# Designing an antibody against a DUF357 protein

The target was a DUF357 domain-containing protein, or possibly one domain of it.

Target sequence: MNQRERIEKDLTMFEERLEKIDLSRASKIVFIAVAMAKQYHSDAKYYLEKKDYFTAFGCINYAHGLLDAHLKIKNKKEKKKKG

The site was a largely helical surface mixing aromatic, aliphatic and polar side chains, and the binder was an antibody Fv.

Starting design: VH: QVQLQQSGPEVVKPGASVKMSCKASGYTFTDYLMHWVRQKPGQGLDWIGYINASSGYTDYDEKFKGKATLTSDTSTSTAYMELSSLRSEDTAVYYCARSLFPYSPSAILQYWGQGTLVTVSS VL: DIVMTQSPDSLAVSLGERVTMNCKSSQSLYNSKLGVDYLAWYQQKPGQSPKLLIYWTFIRASGVPDRFSGSGSGTDFTLTISSVQAEDVAVYYCQQTHYTGTFGGGTKLEIK

Backbone model:
Amino acid sequence: MNQRERIEKDLTMFEERLEKIDLSRASKIVFIAVAMAKQYHSDAKYYLEKKDYFTAFGCINYAHGLLDAHLKIKNKKEKKKKG
Amino acid sequence: QVQLQQSGPEVVKPGASVKMSCKASGYTFTDYLMHWVRQKPGQGLDWIGYINASSGYTDYDEKFKGKATLTSDTSTSTAYMELSSLRSEDTAVYYCARSLFPYSPSAILQYWGQGTLVTVSS
Amino acid sequence: DIVMTQSPDSLAVSLGERVTMNCKSSQSLYNSKLGVDYLAWYQQKPGQSPKLLIYWTFIRASGVPDRFSGSGSGTDFTLTISSVQAEDVAVYYCQQTHYTGTFGGGTKLEIK
């Protein structure tokens, strides 16, 4: 898998992950973090079209990282609430 | 504390070139894009373009291609803009401004320099 | 090319009044796949550099007072100042941020 193909896969994966997130009751902090993730996804696409693969890859990984952090915090709060 | 210190005012004749500077401090210079914005006397804001300090990549608004050249020196944390073939309508204040988010080319401009006045007169 | 049009060109209000000013883009700033509008607002006080007030339509930048709020979507956006104070005398600019940074023409706010 070349650099472009890897980045395109990560872009698609981000979109699929985002579709599964319910923001209708998201806190302001969660909404901002997800908006940041969306911005970096768009930035990765921008850099991909410019053939700046290093920066594009950094951006899309950062976008995924923001989603990962949010999901981990949400799961911890939900576990604590049930316990 | 993020600071953008711009070079002093320039008075030049038509046809000349000018190179101005924007020295950054208080953050990692290579993590952010530096944008440039023009404001003619009594008028609004015109986006000129940006430079990615880490890669050297630039992008310009179409009307500034061939007029503005953006460079940077990472060893001094300084961004530069050179304006060529100056005419009286290029008289303006020129701002450098740093993007809000690292690496992002989105033109959300959180920190601004004080501006450099360029006056083009015969 | 995206054109950003602001209205009114100027307005004068009394201290404590609610102020609304408008920004219209020639193309939608809404990314339907991501659900984000790429719109920012700036304040420029006389003799000063511009200051970021709002980004992504309604997110206040750090240190911006609660009386400033943004709204809108797609092509139509609004900046509201809930209770105008003397220090709010400025020109206000909207800007599309994706990725050419195009600014509107500005709305000048004065106190009667």

Numbering runs sequentially along each chain, not by an antibody scheme. Binder residues are marked heavy or light, and unmarked residues belong to the target. Nothing was measured experimentally: structures and binding effects alike were computed.

At the start, the heavy CDR-H3 loop lay against M36, Y40, D43, Y46 and Y47, while CDR-H2 reached Y46 and K50. The light loops mainly followed the stretch from F31 to Y46. Each mutant was built from and compared with the template, the best design up to that point.

## The central helix and its flanks

Against the target, heavy S55Y, heavy P105M and light Y38N together made for a far worse predicted binder. Heavy P105 had rested on D43, Y46 and Y47, light Y38 had touched Q39 and hydrogen-bonded to S42, and heavy S55 had grazed D52. The mutant could not be placed reliably, so its contacts offered no explanation.

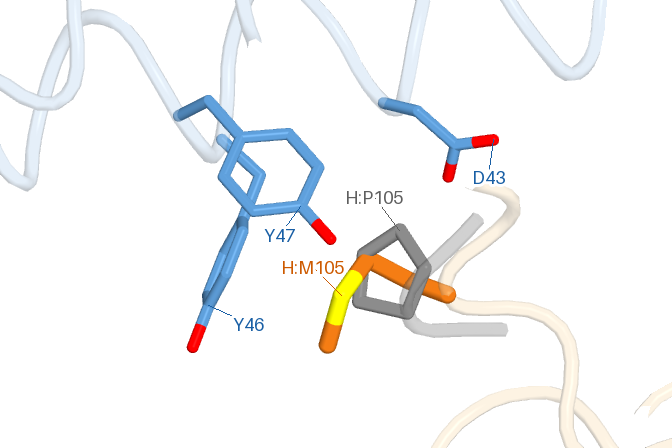
Heavy P105M beside D43, Y46 and Y47, with the old side chain gray, the new one orange and target residues blue. Only one of the repeated predictions is pictured each time, with dashes for its possible hydrogen bonds; the text follows the consensus of the predictions, so the two can differ.

Light F58V with light I59F amounted to a predicted setback. Light F59 spread across K28, F31 and I32, where isoleucine had met only I32, but light V58 gave up its predecessor's contact with F31. The salt bridge from heavy D59 to K50 also disappeared. Relocating the ring apparently did not repay the losses.

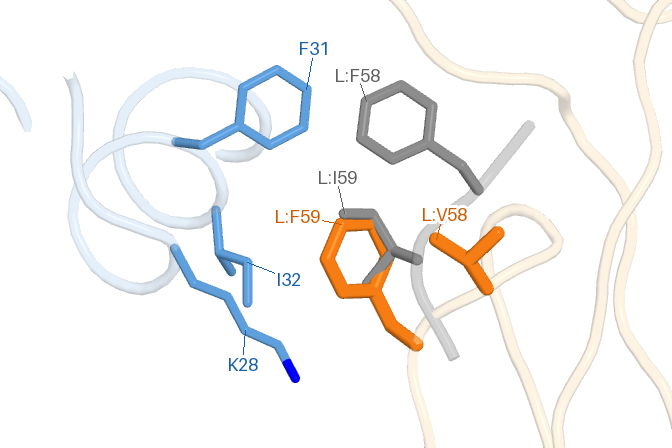
Light I59F and light F58V near K28, F31 and I32.

Heavy P102V with light Y99E seemed unfavorable to binding in the model. Heavy V102 kept the backbone hydrogen bond to Y40 and reached Y62. Light Y99, however, had hydrogen-bonded to S42 and D43 and leaned on Y46, whereas glutamate found no stable partner. A carboxylate was probably a poor neighbor for acidic D43.

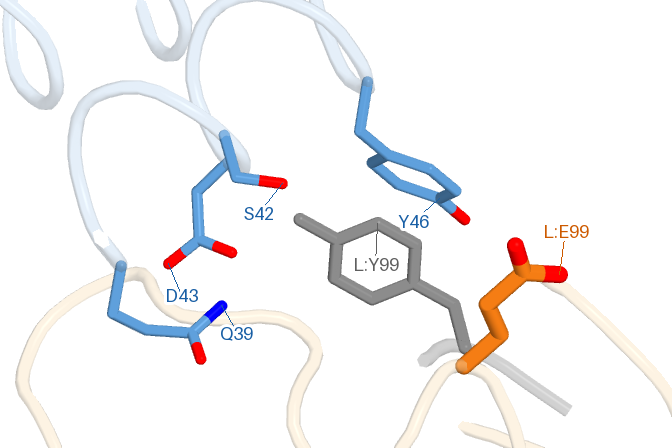
Light Y99E facing Q39, S42, D43 and Y46.

Heavy L33Y yielded a binder predicted to grip far less firmly than the template. The leucine had only brushed Y47, and the mutant had no dependable bound structure. A bulky ring may not have fitted, but no contacts established that.

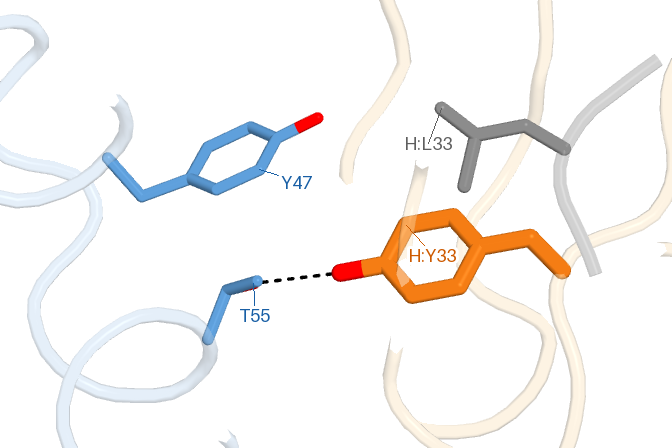
Heavy L33Y near Y47 and T55.

## Light CDR-L1 and the surroundings of D43

With light K33Y, predicted affinity was raised, and this mutant became the template. The lysine had formed a salt bridge with E15. Tyrosine instead settled against L18, K38 and H41, with a hydrogen bond to H41 and a backbone hydrogen bond to K38. Its broad ring plausibly covered nonpolar surface better than a flexible charged chain could. Elsewhere, heavy N52 and heavy S55 gained hydrogen bonds to T55 and D52, respectively.

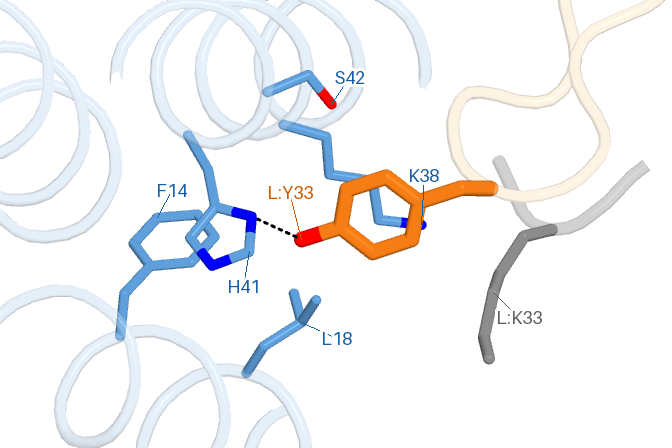
Light K33Y among F14, L18, K38, H41 and S42, with the old binder overlaid on the new pose.

According to the structural model, heavy Y103W, heavy S104R and light Y99W together decreased binding. Heavy W103 added packing against Y40, G58, C59 and Y62, and heavy R104 replaced serine's hydrogen bond to D43 with a salt bridge. Light W99 kept Y46 but lost its bond to D43. That loss, or the cost of accommodating larger side chains, may have outweighed the added contacts.

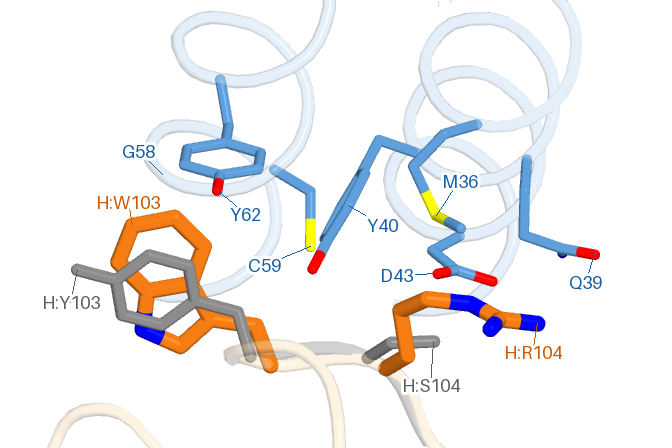
Heavy S104R and heavy Y103W with M36, Q39, Y40, D43, G58, C59 and Y62.

Light Y33K with light Y99R made for a far worse binder in the prediction. The restored lysine lost the ring's packing and its bond to H41, and sat near the like charge of K45. Light R99 stayed on Y46 and exchanged a hydrogen bond for a salt bridge with D43, which evidently did not compensate.

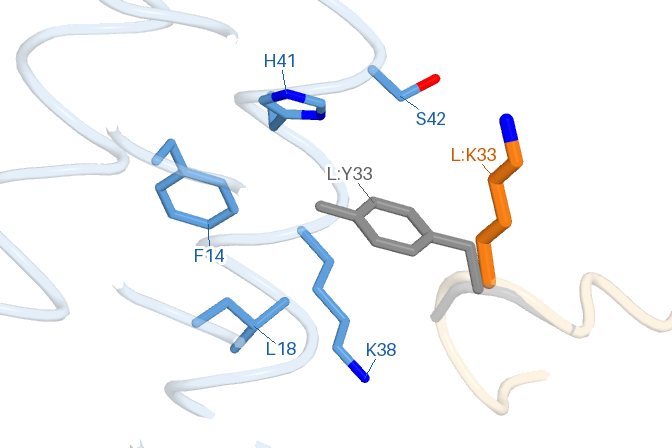
Light Y33K among F14, L18, K38, H41 and S42.

## Heavy CDR-H3

The verdict on heavy Y103L with heavy Q110G was a predicted improvement, and both entered the template. Heavy L103 kept the backbone hydrogen bond to Y47 and newly nestled against T55, G58, C59 and Y62, a patch that seemed to suit a compact hydrophobic group. Light Y38 also engaged Q39. Heavy position 110 had no lasting target contact before or after, but could have influenced loop shape, so the credit could not be divided.

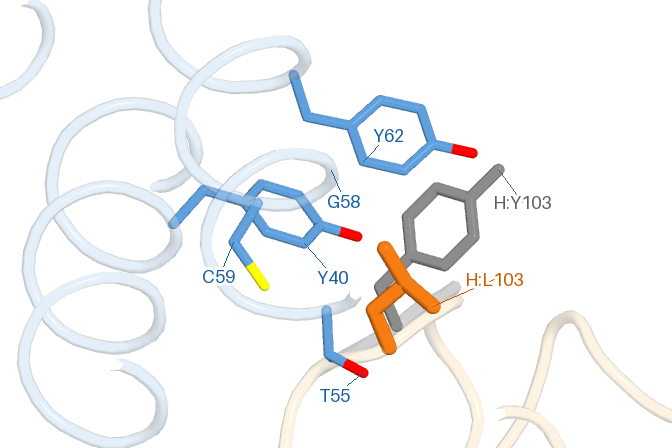
Heavy Y103L beside Y40, T55, G58, C59 and Y62.

Placed in this template, heavy S106Y appeared strongly unfavorable to modelled binding. Serine had only skimmed Q39 and D43. Tyrosine pressed onto Q39, while light Y38 lost its hold on that residue and light Y99 lost its bond to D43. The ring probably crowded out useful neighbors.

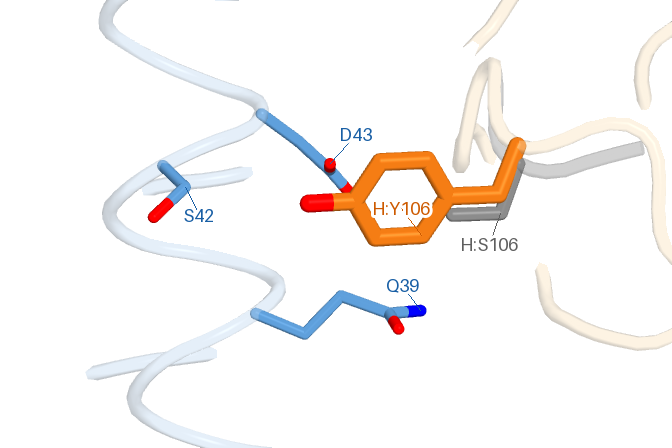
Heavy S106Y near Q39, S42 and D43.

Heavy S104K, light L34M and light Y99L yielded a binder expected to grip much less firmly. Heavy K104 formed a salt bridge with D43 and bonded to Q39, from which light Y38 disengaged. Light M34 touched K38 and Q39 as leucine had, while light L99 kept Y46 but could not hydrogen-bond to D43. Again, charge pairing seemed a poor substitute for the hydroxyl groups around D43.

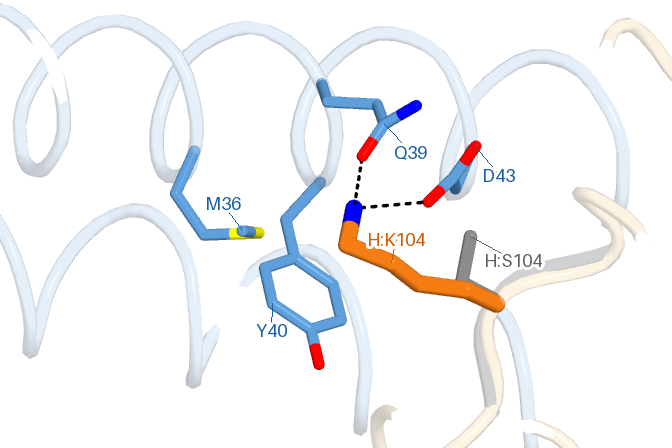
Heavy S104K with M36, Q39, Y40 and D43.

## The patches around K38, D52 and Y62

With light Y33I alone, predicted affinity was sharply lowered. The backbone bond to K38 survived, but packing on L18 and K38 and the bond to H41 vanished, as did heavy-chain bonds to D52. Hydrophobicity was apparently insufficient without the reach and flat face of a ring.

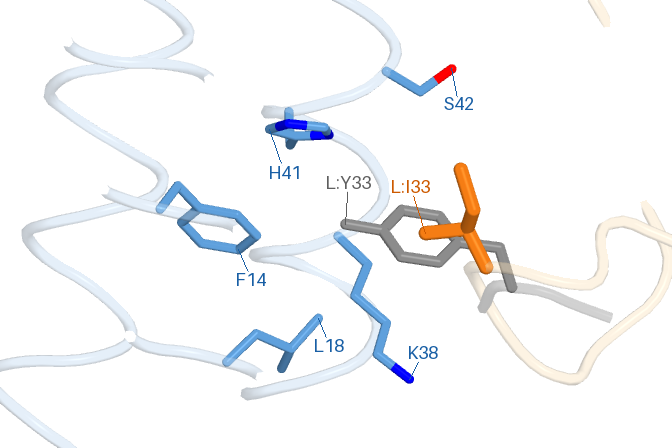
Light Y33I among F14, L18, K38, H41 and S42.

According to the model, heavy Y57I, light Y33I and light G35E together decreased binding. Light I33 again kept only its backbone bond. Heavy position 57 shifted from K50 to D52, and light E35 leaned on F31, which glycine had scarcely reached, and formed a salt bridge with K38. The decline was milder than with light Y33I alone, suggesting partial compensation by one or both companions.

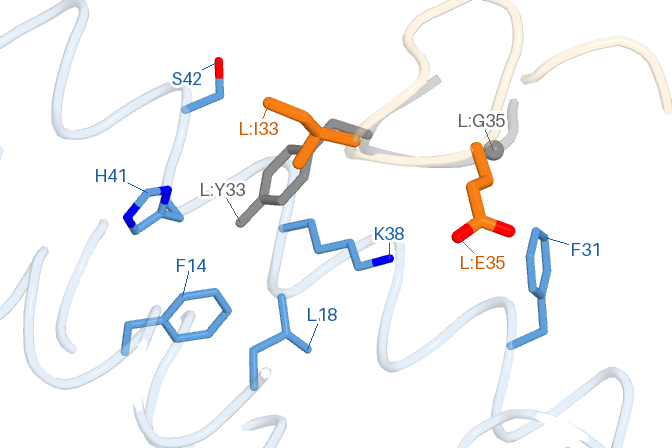
Light Y33I and light G35E with F14, L18, F31, K38, H41 and S42.

Heavy P102F, light F58Y and light Y99M made for a worse predicted binder. Heavy F102 retained Y40 and Y62 as partners, and light Y58 retained K28. Light M99 still lay on Y46 but lacked the hydroxyl that had bonded to D43, a plausible though unisolated cause.

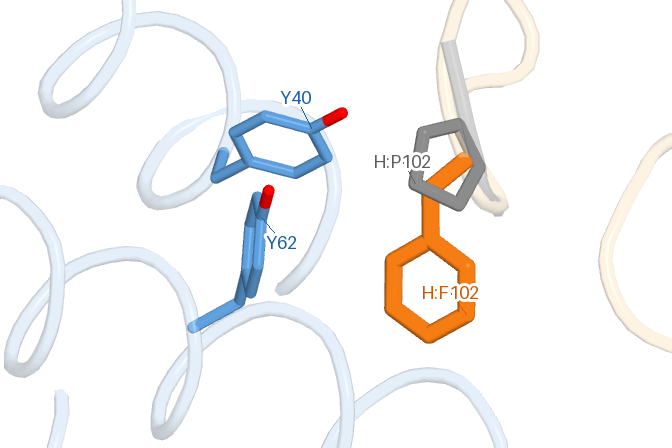
Heavy P102F beside Y40 and Y62.

Heavy L103G amounted to a large predicted setback. Glycine preserved the backbone bond to Y47 but left T55, G58, C59 and Y62 without this side chain's packing. Lost contact, a more flexible loop, or both could have been responsible.

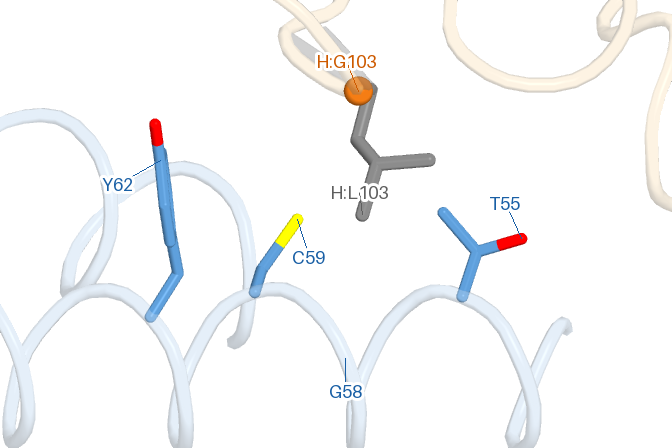
Heavy L103G beside T55, G58, C59 and Y62.

Heavy Y57L, light L34V and light G101A seemed favorable to computed binding, and all were carried into the template. Heavy L57 touched Y47 and D52 as well as K50, and light V34 added A35 to K38 and Q39. Light position 101 stayed without a steady contact, although nearby light Y99 gained hydrogen bonds to the backbone of S42 and D43. The smaller branched side chains may have allowed a closer fit, but no mutation was tested alone.

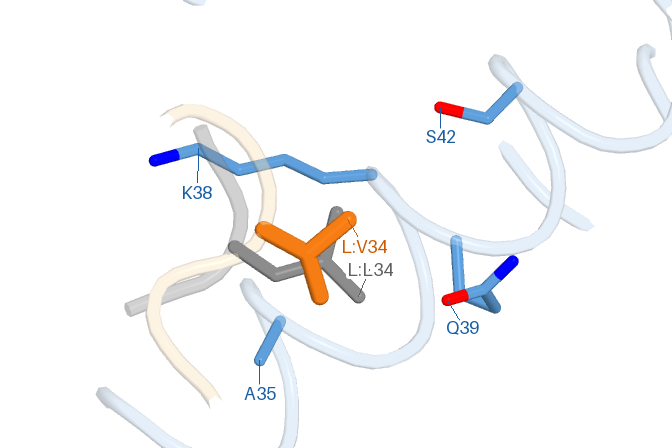
Light L34V near A35, K38, Q39 and S42.

Heavy L103A with light Y33F yielded a binder predicted to grip about as firmly, so the template stood. Light F33 preserved packing on L18, K38 and H41 without the hydrogen bond to H41, suggesting that the ring mattered more than its hydroxyl. Heavy A103 lost the same side-chain contacts as glycine had. Either glycine's flexibility explained much of its penalty, or phenylalanine offset a loss here.

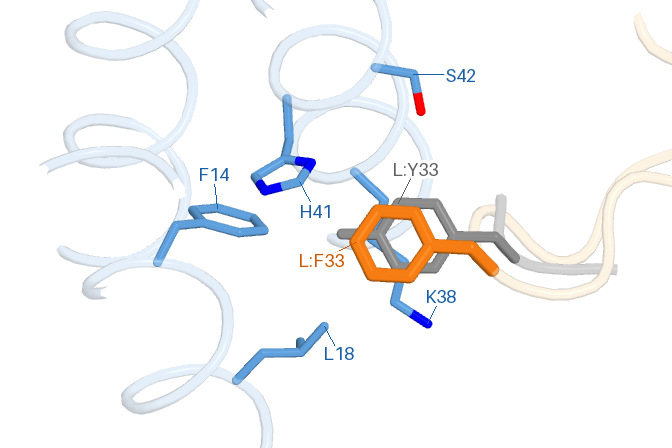
Light Y33F among F14, L18, K38, H41 and S42.

## The whole interface

The best design carried heavy Y57L, heavy Y103L, heavy Q110G, light K33Y, light L34V and light G101A. It was predicted to bind far better than the start, with a confidently modelled interface.

Final design: VH: QVQLQQSGPEVVKPGASVKMSCKASGYTFTDYLMHWVRQKPGQGLDWIGYINASSGLTDYDEKFKGKATLTSDTSTSTAYMELSSLRSEDTAVYYCARSLFPLSPSAILGYWGQGTLVTVSS VL: DIVMTQSPDSLAVSLGERVTMNCKSSQSLYNSYVGVDYLAWYQQKPGQSPKLLIYWTFIRASGVPDRFSGSGSGTDFTLTISSVQAEDVAVYYCQQTHYTATFGGGTKLEIK

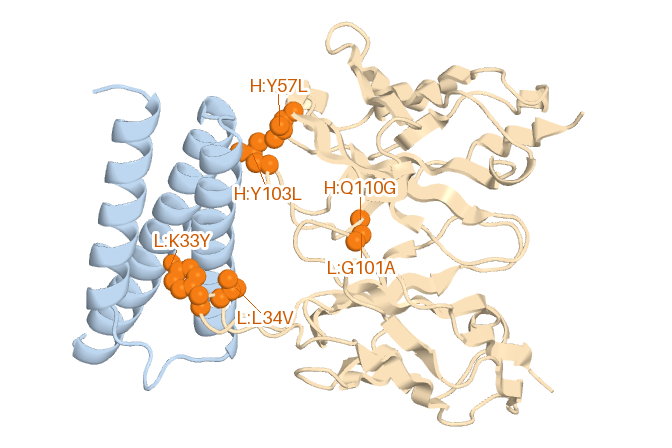
The final complex, with the target pale blue, the binder pale orange and side chains that differ from the start as orange spheres.

The predictions most clearly favored an aromatic ring at light 33, against L18, K38 and H41. Around D43, they favored the hydroxyls of light Y99 and heavy S104, although these were only ever replaced alongside other mutations. Compact aliphatic residues were favored, also in combinations, at heavy 103, heavy 57 and light 34. Heavy Y50, heavy P105, light Y38 and light W56 supported these along the central helix.

The predictions disfavored tyrosine at heavy 33 or heavy 106, glycine at heavy 103, and isoleucine or lysine at light 33. Mutants that offered D43 a new salt bridge also fared worse. Overall, the models preferred snug packing on the flanks that left the hydrogen bonds around Q39 and D43 intact.